# Minibinder mutations against a Nocardioides ABM domain-containing protein

The target is an ABM domain-containing protein from Nocardioides.

Target sequence: MSRVVVRYRVRPECAEENLRLVRAVFAELAEIRPDGFAYQSAVLDDGVTFVHQVDGDSTVLRELPAFQRFAWTVGERCEDPPVQSAAHVVGAYDGRTS

Starting binder, the first baseline: SSAERMFRALERIEELAEERYPGFPELQAIMEYMSIQNMIVRLAENPGSEELKERLRRLIEQYREYLKRYAEAYGESFEEAEALIEELEALVQ

In silico complex, binder last:
């Protein structure tokens, strides 16, 4: 199983814009519902550190207008640049139901 | 134009990586490719800006380090990709 985790930190004055752009990505994904991958984004309690996780094939993101708008400028918003880690899932548990 | 040559060099890097590196591209590659594209556009709009050139060089170096780690993780050669990255860097005076 292939999963990637991307972590970056934005400048504090860019945090609200980054969040808006990320939320737009997920709003567009909810409308289009592409197959083939799972994707989530979280901001840590510091309000500026974002963690994105992808499992599967994320290449459809290249063609999404909302993702293009997010990604075109993300490098400019970052105080600490993105760092990707490949991740191998060693366990999972969801006690909230099925 | 200089921007067109930079775009072609960037595109060649991604094409090589897609051909050679299993599972490429992944999320960071997509994000960084687009950030570099945007900076090439901004530099084309303001070609004398040393600040924009320096920011573009930093983005390219970040992409180089990512690609190098990717190639190493899969036991693939980085030599051809490095040559294309050097070509892109040379276009950023």
């Amino acid at each position: 199983m292939s999963r990637v985790v991307v972590r970056y930190r934005v400048r504090p004055e860019c945090a609200e814009e980054n969040l808006r752009l990320v939320r737009a990505v997920f709003a567009e994904l909810a409308e289009i519902r592409p197959d083939g991958f799972a994707y989530q984004s979280a901001v840590l309690d510091d309000g500026v550190t974002f963690v994105h996780q992808v499992d599967g094939d994320s290449t459809v993101l290249r063609e999404l207008p909302a993702f293009q708008r997010f990604a075109w400028t993300v490098g400019e918003r970052c105080e600490d640049p993105p760092v990707q880690s490949a991740a191998h899932v060693v366990g999972a548990y969801d006690g909230r139901t099925s | 134009s200089s921007a067109e040559r930079m775009f072609r060099a960037l595109e060649r890097i991604e094409e090589l990586a897609e051909e050679r590196y299993p599972g490429f591209p992944e999320l960071q590659a997509i994000m960084e490719y687009m950030s570099i594209q945007n900076m090439i556009v901004r530099l084309a709009e303001n070609p004398g800006s040393e600040e924009l050139k320096e920011r573009l060089r930093r983005l390219i170096e970040q992409y180089r380090e990512y690609l190098k780690r990717y190639a190493e993780a899969y036991g693939e050669s980085f030599e051809e990709a490095e040559a294309l990255i050097e070509e892109l860097e040379a276009l950023v005076q």

All structures and outcomes described here are computational predictions, not measurements.

## Design 1: E26→R

Binder E26, in the loop before helix 2, rests against target V4 and hydrogen-bonds to target Q84. Predicted engagement of the target wanes with E26→R.

The arginine only grazes target S58 and Q84. The longer, oppositely charged side chain apparently cannot reproduce the glutamate's fit, and E26 stays.

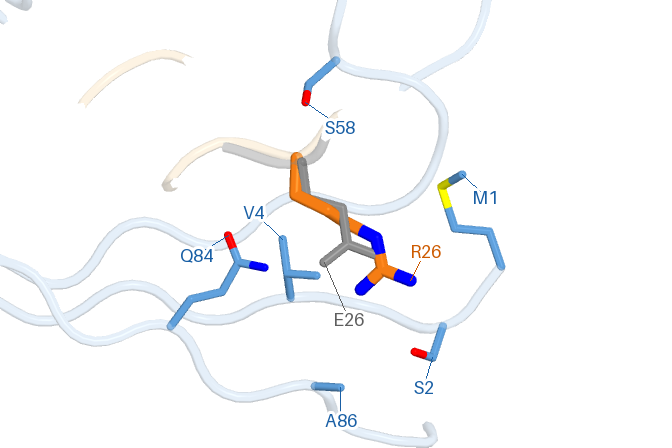
E26→R near target V4, S58 and Q84, with the old side chain in gray, the new one in orange and target residues in blue. Dashes in these pictures mark polar contacts in a single prediction; some don't hold up in repeat predictions, and the text doesn't count them.

## Design 2: N38→L

N38, on binder helix 2, lies against target W72 and hydrogen-bonds to its backbone. Bottom line on N38→L: predicted binding is about the same.

Leucine gives up the hydrogen bond but touches both W72 and T73 on the target, while binder Q37 picks up a hydrogen bond to W72. These changes may cancel out. The baseline keeps N38.

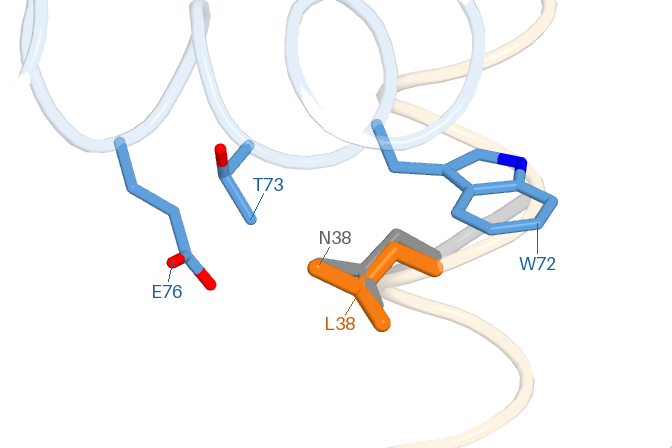
N38→L beside target W72, T73 and E76.

## Design 3: R42→W

R42, further along binder helix 2, has no consistent contact with the target. In comparison to the baseline, the binder carrying R42→W shows a loss of predicted affinity.

Tryptophan finds no lasting contact either, so the contacts do not explain the loss. One possibility is that a positive charge is useful near target E76. R42 is retained.

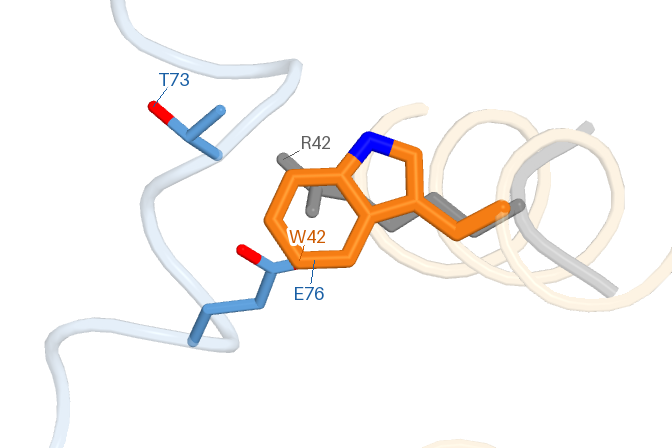
R42→W with target T73 and E76.

## Design 4: R69→M

R69, on binder helix 3, just brushes target V83 and Q84. The model says R69→M leaves the strength of the interface essentially intact.

Methionine makes no stable contact. Elsewhere on the binder, Q37 and N38 gain contacts with target W72, and L27 loses its backbone hydrogen bond to target Q84. The arginine seems to contribute little at this stage, and the mutation is not adopted.

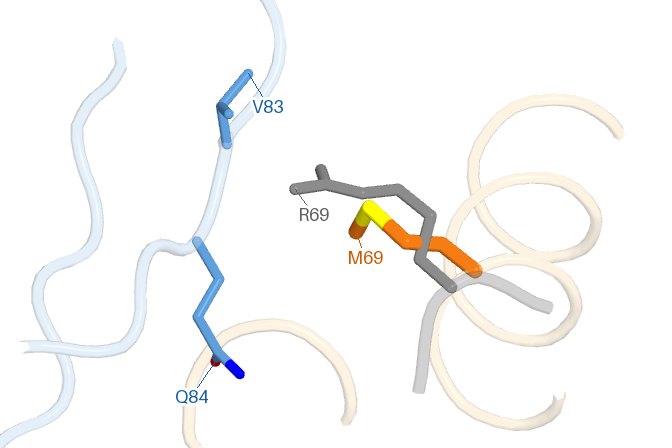
R69→M near target V83 and Q84.

## Design 5: E26→D

This design returns to binder E26, which touches target V4 and hydrogen-bonds to Q84. Swapped into the baseline, E26→D impairs predicted binding.

Aspartate keeps the charge and the hydrogen bond but, being one carbon shorter, no longer reaches V4. Binder M39 also loses contact with target E76. Both replacements at position 26 give up V4, which suggests that glutamate's length and shape matter here. E26 remains.

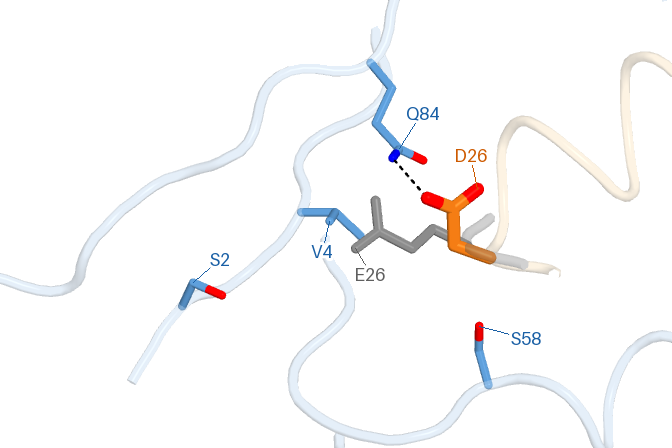
E26→D with target S2, V4, S58 and Q84.

## Design 6: Q28→R + N38→A + R55→K

Q28, on binder helix 2, lies along target P82, V83 and Q84 and hydrogen-bonds to the backbone of P82 and Q84. Binder N38 holds target W72, and R55 on helix 3 skims target E76. Engagement of the target by this variant is predicted to weaken.

The model cannot place the binder reliably, so there are no new contacts to interpret. Disturbing the hydrogen bonds at both 28 and 38 may be too much, but no single mutation can be blamed. None is kept.

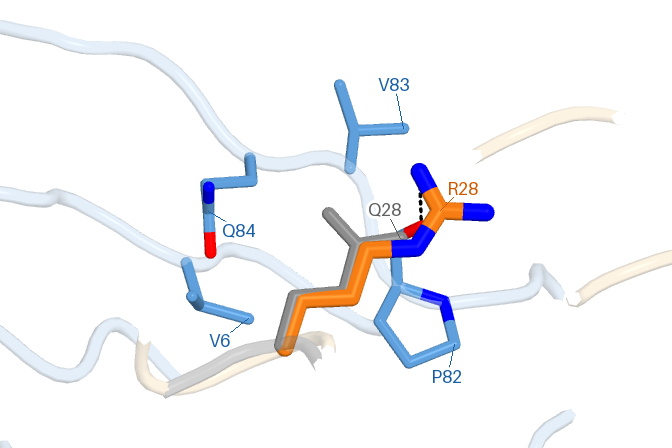
Q28→R beside target V6, P82, V83 and Q84.

## Design 7: E14→V + I30→G + E32→L

E14, on binder helix 1, forms a salt bridge with target R62. On helix 2, I30 sits against target R62 and F67, and E32 has only marginal contact with target P82. Bottom line on this combination: poorer predicted binding.

No trustworthy bound arrangement emerges. Valine cannot form the salt bridge, and glycine removes a hydrophobic side chain, so lost support around target R62 is a plausible cause, though the effects cannot be separated. The baseline stands.

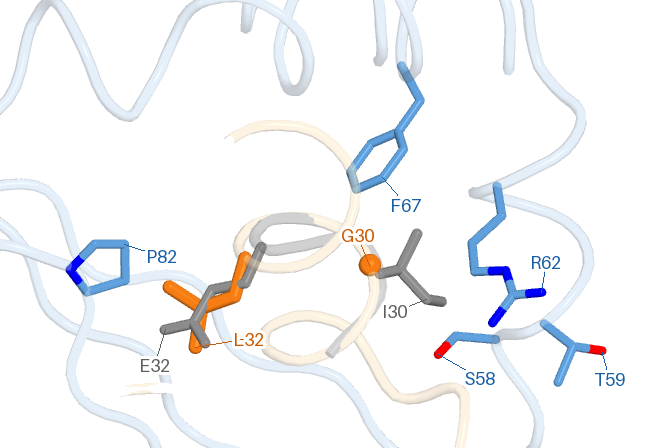
I30→G + E32→L with target T59, R62, F67 and P82.

## Design 8: E14→Q + Q28→W + Y66→N

Binder E14 pairs with target R62, Q28 bonds to the backbone of target P82 and Q84, and Y66 on helix 3 leans on Q84. Compared with the baseline, the binder carrying these mutations loses predicted affinity.

Q14 and N66 make no persistent contact. W28 still touches Q84 and bonds to it through its own backbone, but the side-chain hydrogen bonds are gone. Binder L27 also loses its bond to Q84, while Q37 gains contact with target W72. The loss may reflect the missing salt bridge, the thinner network around Q84, or both. All three mutations are dropped.

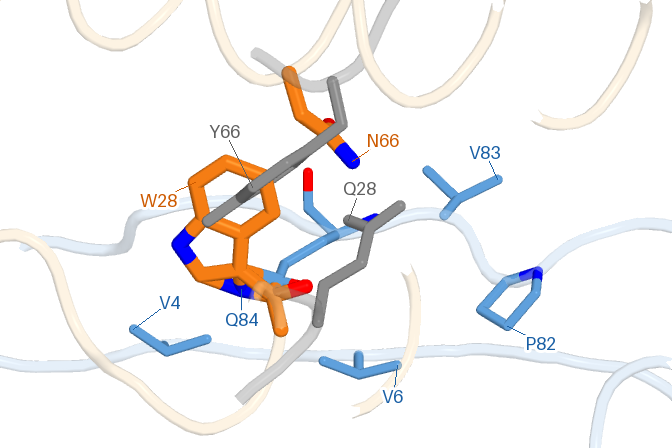
Q28→W + Y66→N near target V6, P82, V83 and Q84.

## Design 9: Q28→L

Here binder Q28, with its packing and hydrogen bonds along target P82 to Q84, changes alone. According to the model, Q28→L leaves the interface about as strong as before.

Leucine keeps the bond from its own backbone to Q84 and nestles against target V6, P82 and Q84. Binder M31 also reaches V6, while Y66 leaves Q84. Added hydrophobic contact probably offsets the lost side-chain hydrogen bonds. The baseline keeps Q28.

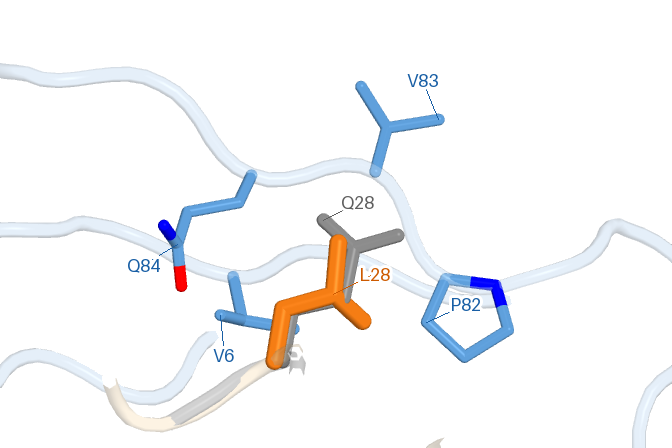
Q28→L with target V6, P82, V83 and Q84.

## Design 10: R69→A

This mutation trims binder R69, which lightly touches target V83 and Q84. Placed in the baseline, R69→A does not appreciably alter predicted binding.

Alanine has no regular contact with the target. As with methionine, the result suggests that this baseline depends little on the side chain at 69. R69 stays.

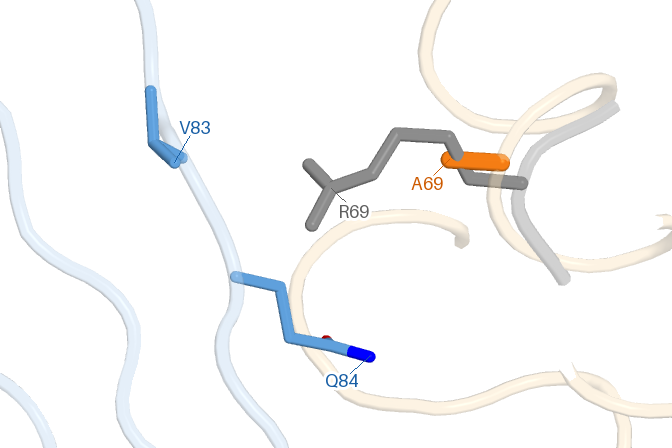
R69→A near target V83 and Q84.

## Design 11: P25→S + N38→V + R69→S

Binder P25, in the loop before helix 2, rests on target T59. N38 bonds to target W72, and R69 grazes target V83 and Q84. Predicted engagement of the target falls sharply with this variant.

The binder's placement is uncertain. Position 69 tolerates other replacements, so suspicion falls more on the other two: serine may loosen a loop that proline stiffens, and β-branched valine suits helices poorly. Neither is tested alone, and the set is discarded.

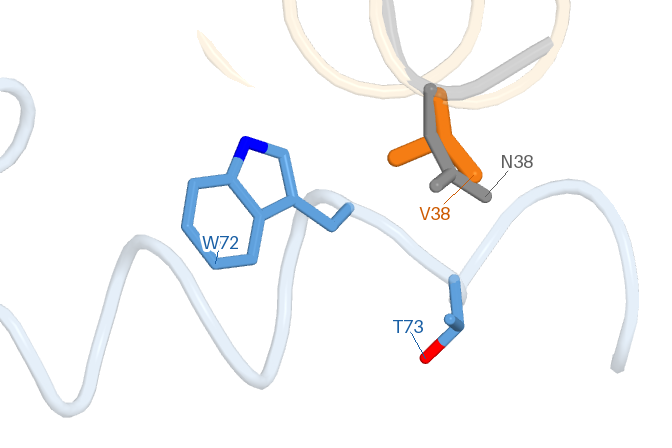
N38→V, overlaid on the baseline's pose, with target W72 and T73.

## Design 12: S35→E

S35, on binder helix 2, hydrogen-bonds to the backbone of target A71 and G75. Bottom line on S35→E: weaker predicted binding.

Glutamate touches G75 and still bonds to it, but loses A71. Binder L27 also loses its bond to target Q84, Q28 its packing with P82, and M31 its contact with Y8. A long, charged side chain so close to the target backbone may nudge the helix out of place. S35 is retained.

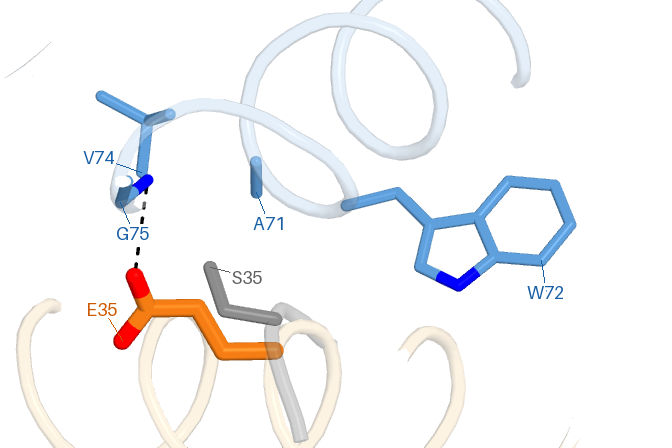
S35→E beside target A71, W72, V74 and G75.

## Design 13: M31→E

M31, on binder helix 2, sits among target Y8, F70 and V74. Relative to the baseline, the binder carrying M31→E shows a large loss of predicted affinity.

The model finds no dependable binding position. The likely reason is that a charged carboxylate must shed its water to enter this hydrophobic pocket and gets little in return. M31 stays.

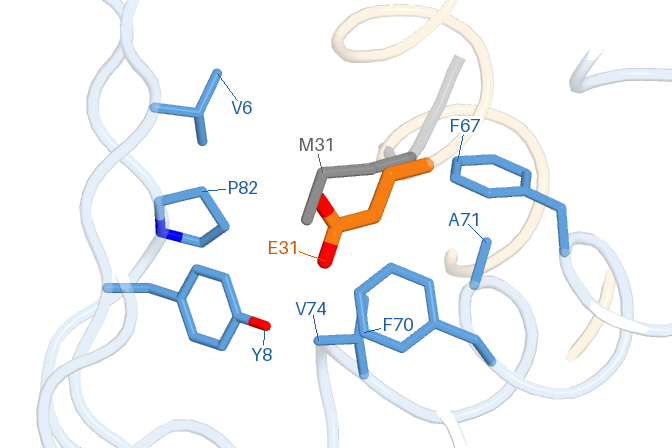
M31→E, overlaid on the baseline's pose, with target Y8, F67, F70 and V74.

## Design 14: M34→F + S35→N + V41→E

These positions all lie on binder helix 2. M34 touches target R62, F67, Q68, A71 and W72, S35 bonds to the backbone of A71 and G75, and V41 has no regular contact. The model says this combination strengthens the interface.

F34 keeps the methionine's partners except F67, which binder M31 now reaches. N35 bonds to the backbone of target W72 and G75 and touches V74. Binder E41 and Q37 both settle against W72, and P25 adds contact with target R62. Fuller coverage around W72 may explain the gain, though no one mutation can be credited. All three enter the baseline.

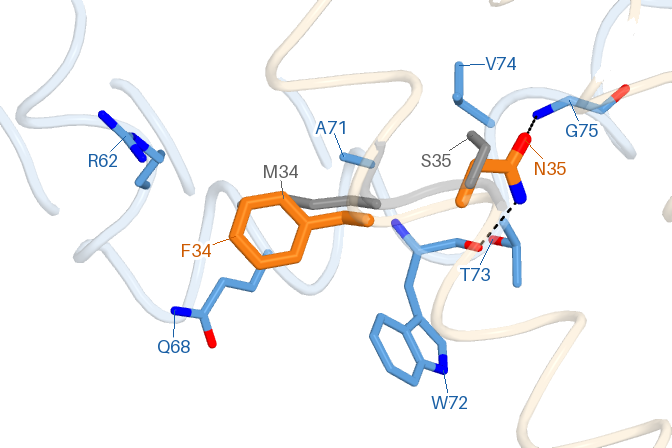
M34→F + S35→N with target R62, Q68, A71, W72, V74 and G75.

## Design 15: A29→G

A29, early in binder helix 2, makes no sustained contact with the target. Swapped into the updated baseline, A29→G boosts predicted binding.

Glycine makes no such contact either, so the contacts leave the gain unexplained. A small adjustment of the helix is conceivable. G29 is carried forward.

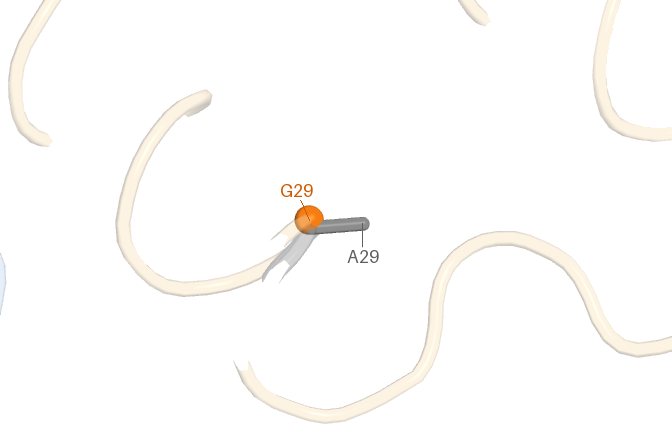
A29→G, with no target residue close enough to be drawn.

## Design 16: Q62→H

Q62, on binder helix 3, lies against target P81. Predicted engagement of the target intensifies with Q62→H.

Histidine keeps that contact and adds a hydrogen bond to the backbone of target P82, while binder R69 gains one to the backbone of Q84. The rigid ring may hold its hydrogen-bond donor in place better than flexible glutamine. H62 joins the baseline.

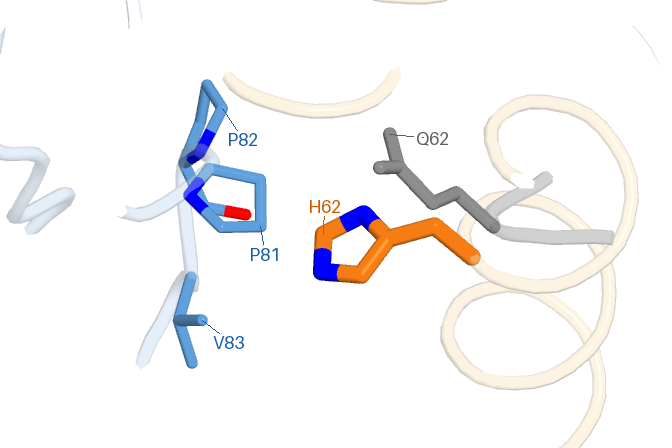
Q62→H beside target P81, P82 and V83.

## The resulting binder

The best design overall is design 16, which carries A29→G + M34→F + S35→N + V41→E + Q62→H. Its predicted binding is far better than the starting binder's, and its interface is modelled with confidence.

Final sequence: SSAERMFRALERIEELAEERYPGFPELQGIMEYFNIQNMIERLAENPGSEELKERLRRLIEHYREYLKRYAEAYGESFEEAEALIEELEALVQ

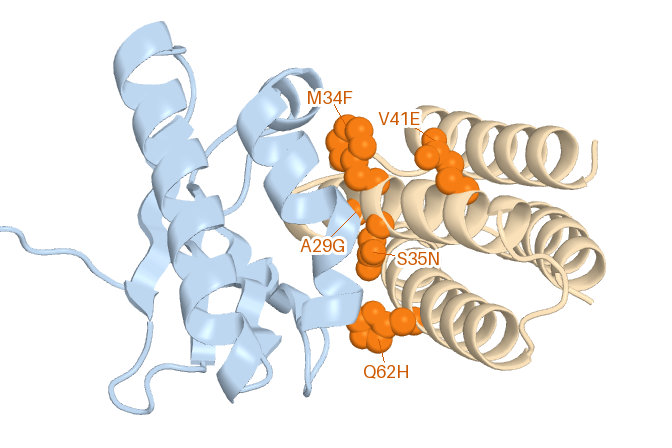
The whole final complex, with the target in pale blue, the binder in pale orange and side chains that differ from the start as orange spheres.

## What this target wants from a binder

The predictions favor a hydrophobic core on binder helix 2. L27 meets target V6, H52 and F67, I30 meets R62 and F67, and M31 fills the pocket formed by Y8, F67, F70, V74 and P82. Beside this core, they favor F34, N35 and E41 as a set, covering target W72 together with Q37 and N38.

Around the core, the preferred side chains are mostly polar. Binder E26, Q28, H62, Y66, R69 and Y70 hydrogen-bond along target P82 to Q84, often to its backbone. Binder E14 and E18 pair with target R62, and binder R42 and R55 with target E76. Glycine is favored at 29, for unclear reasons. Leucine at 28 or 38 and methionine or alanine at 69 are tolerated in the starting binder, although R69 later gains a hydrogen bond.

Above all, the predictions argue against burying a charge such as glutamate at 31. They also disfavor glutamate at 35, arginine or aspartate at 26, tryptophan at 42, and combinations that strip several established contacts at once.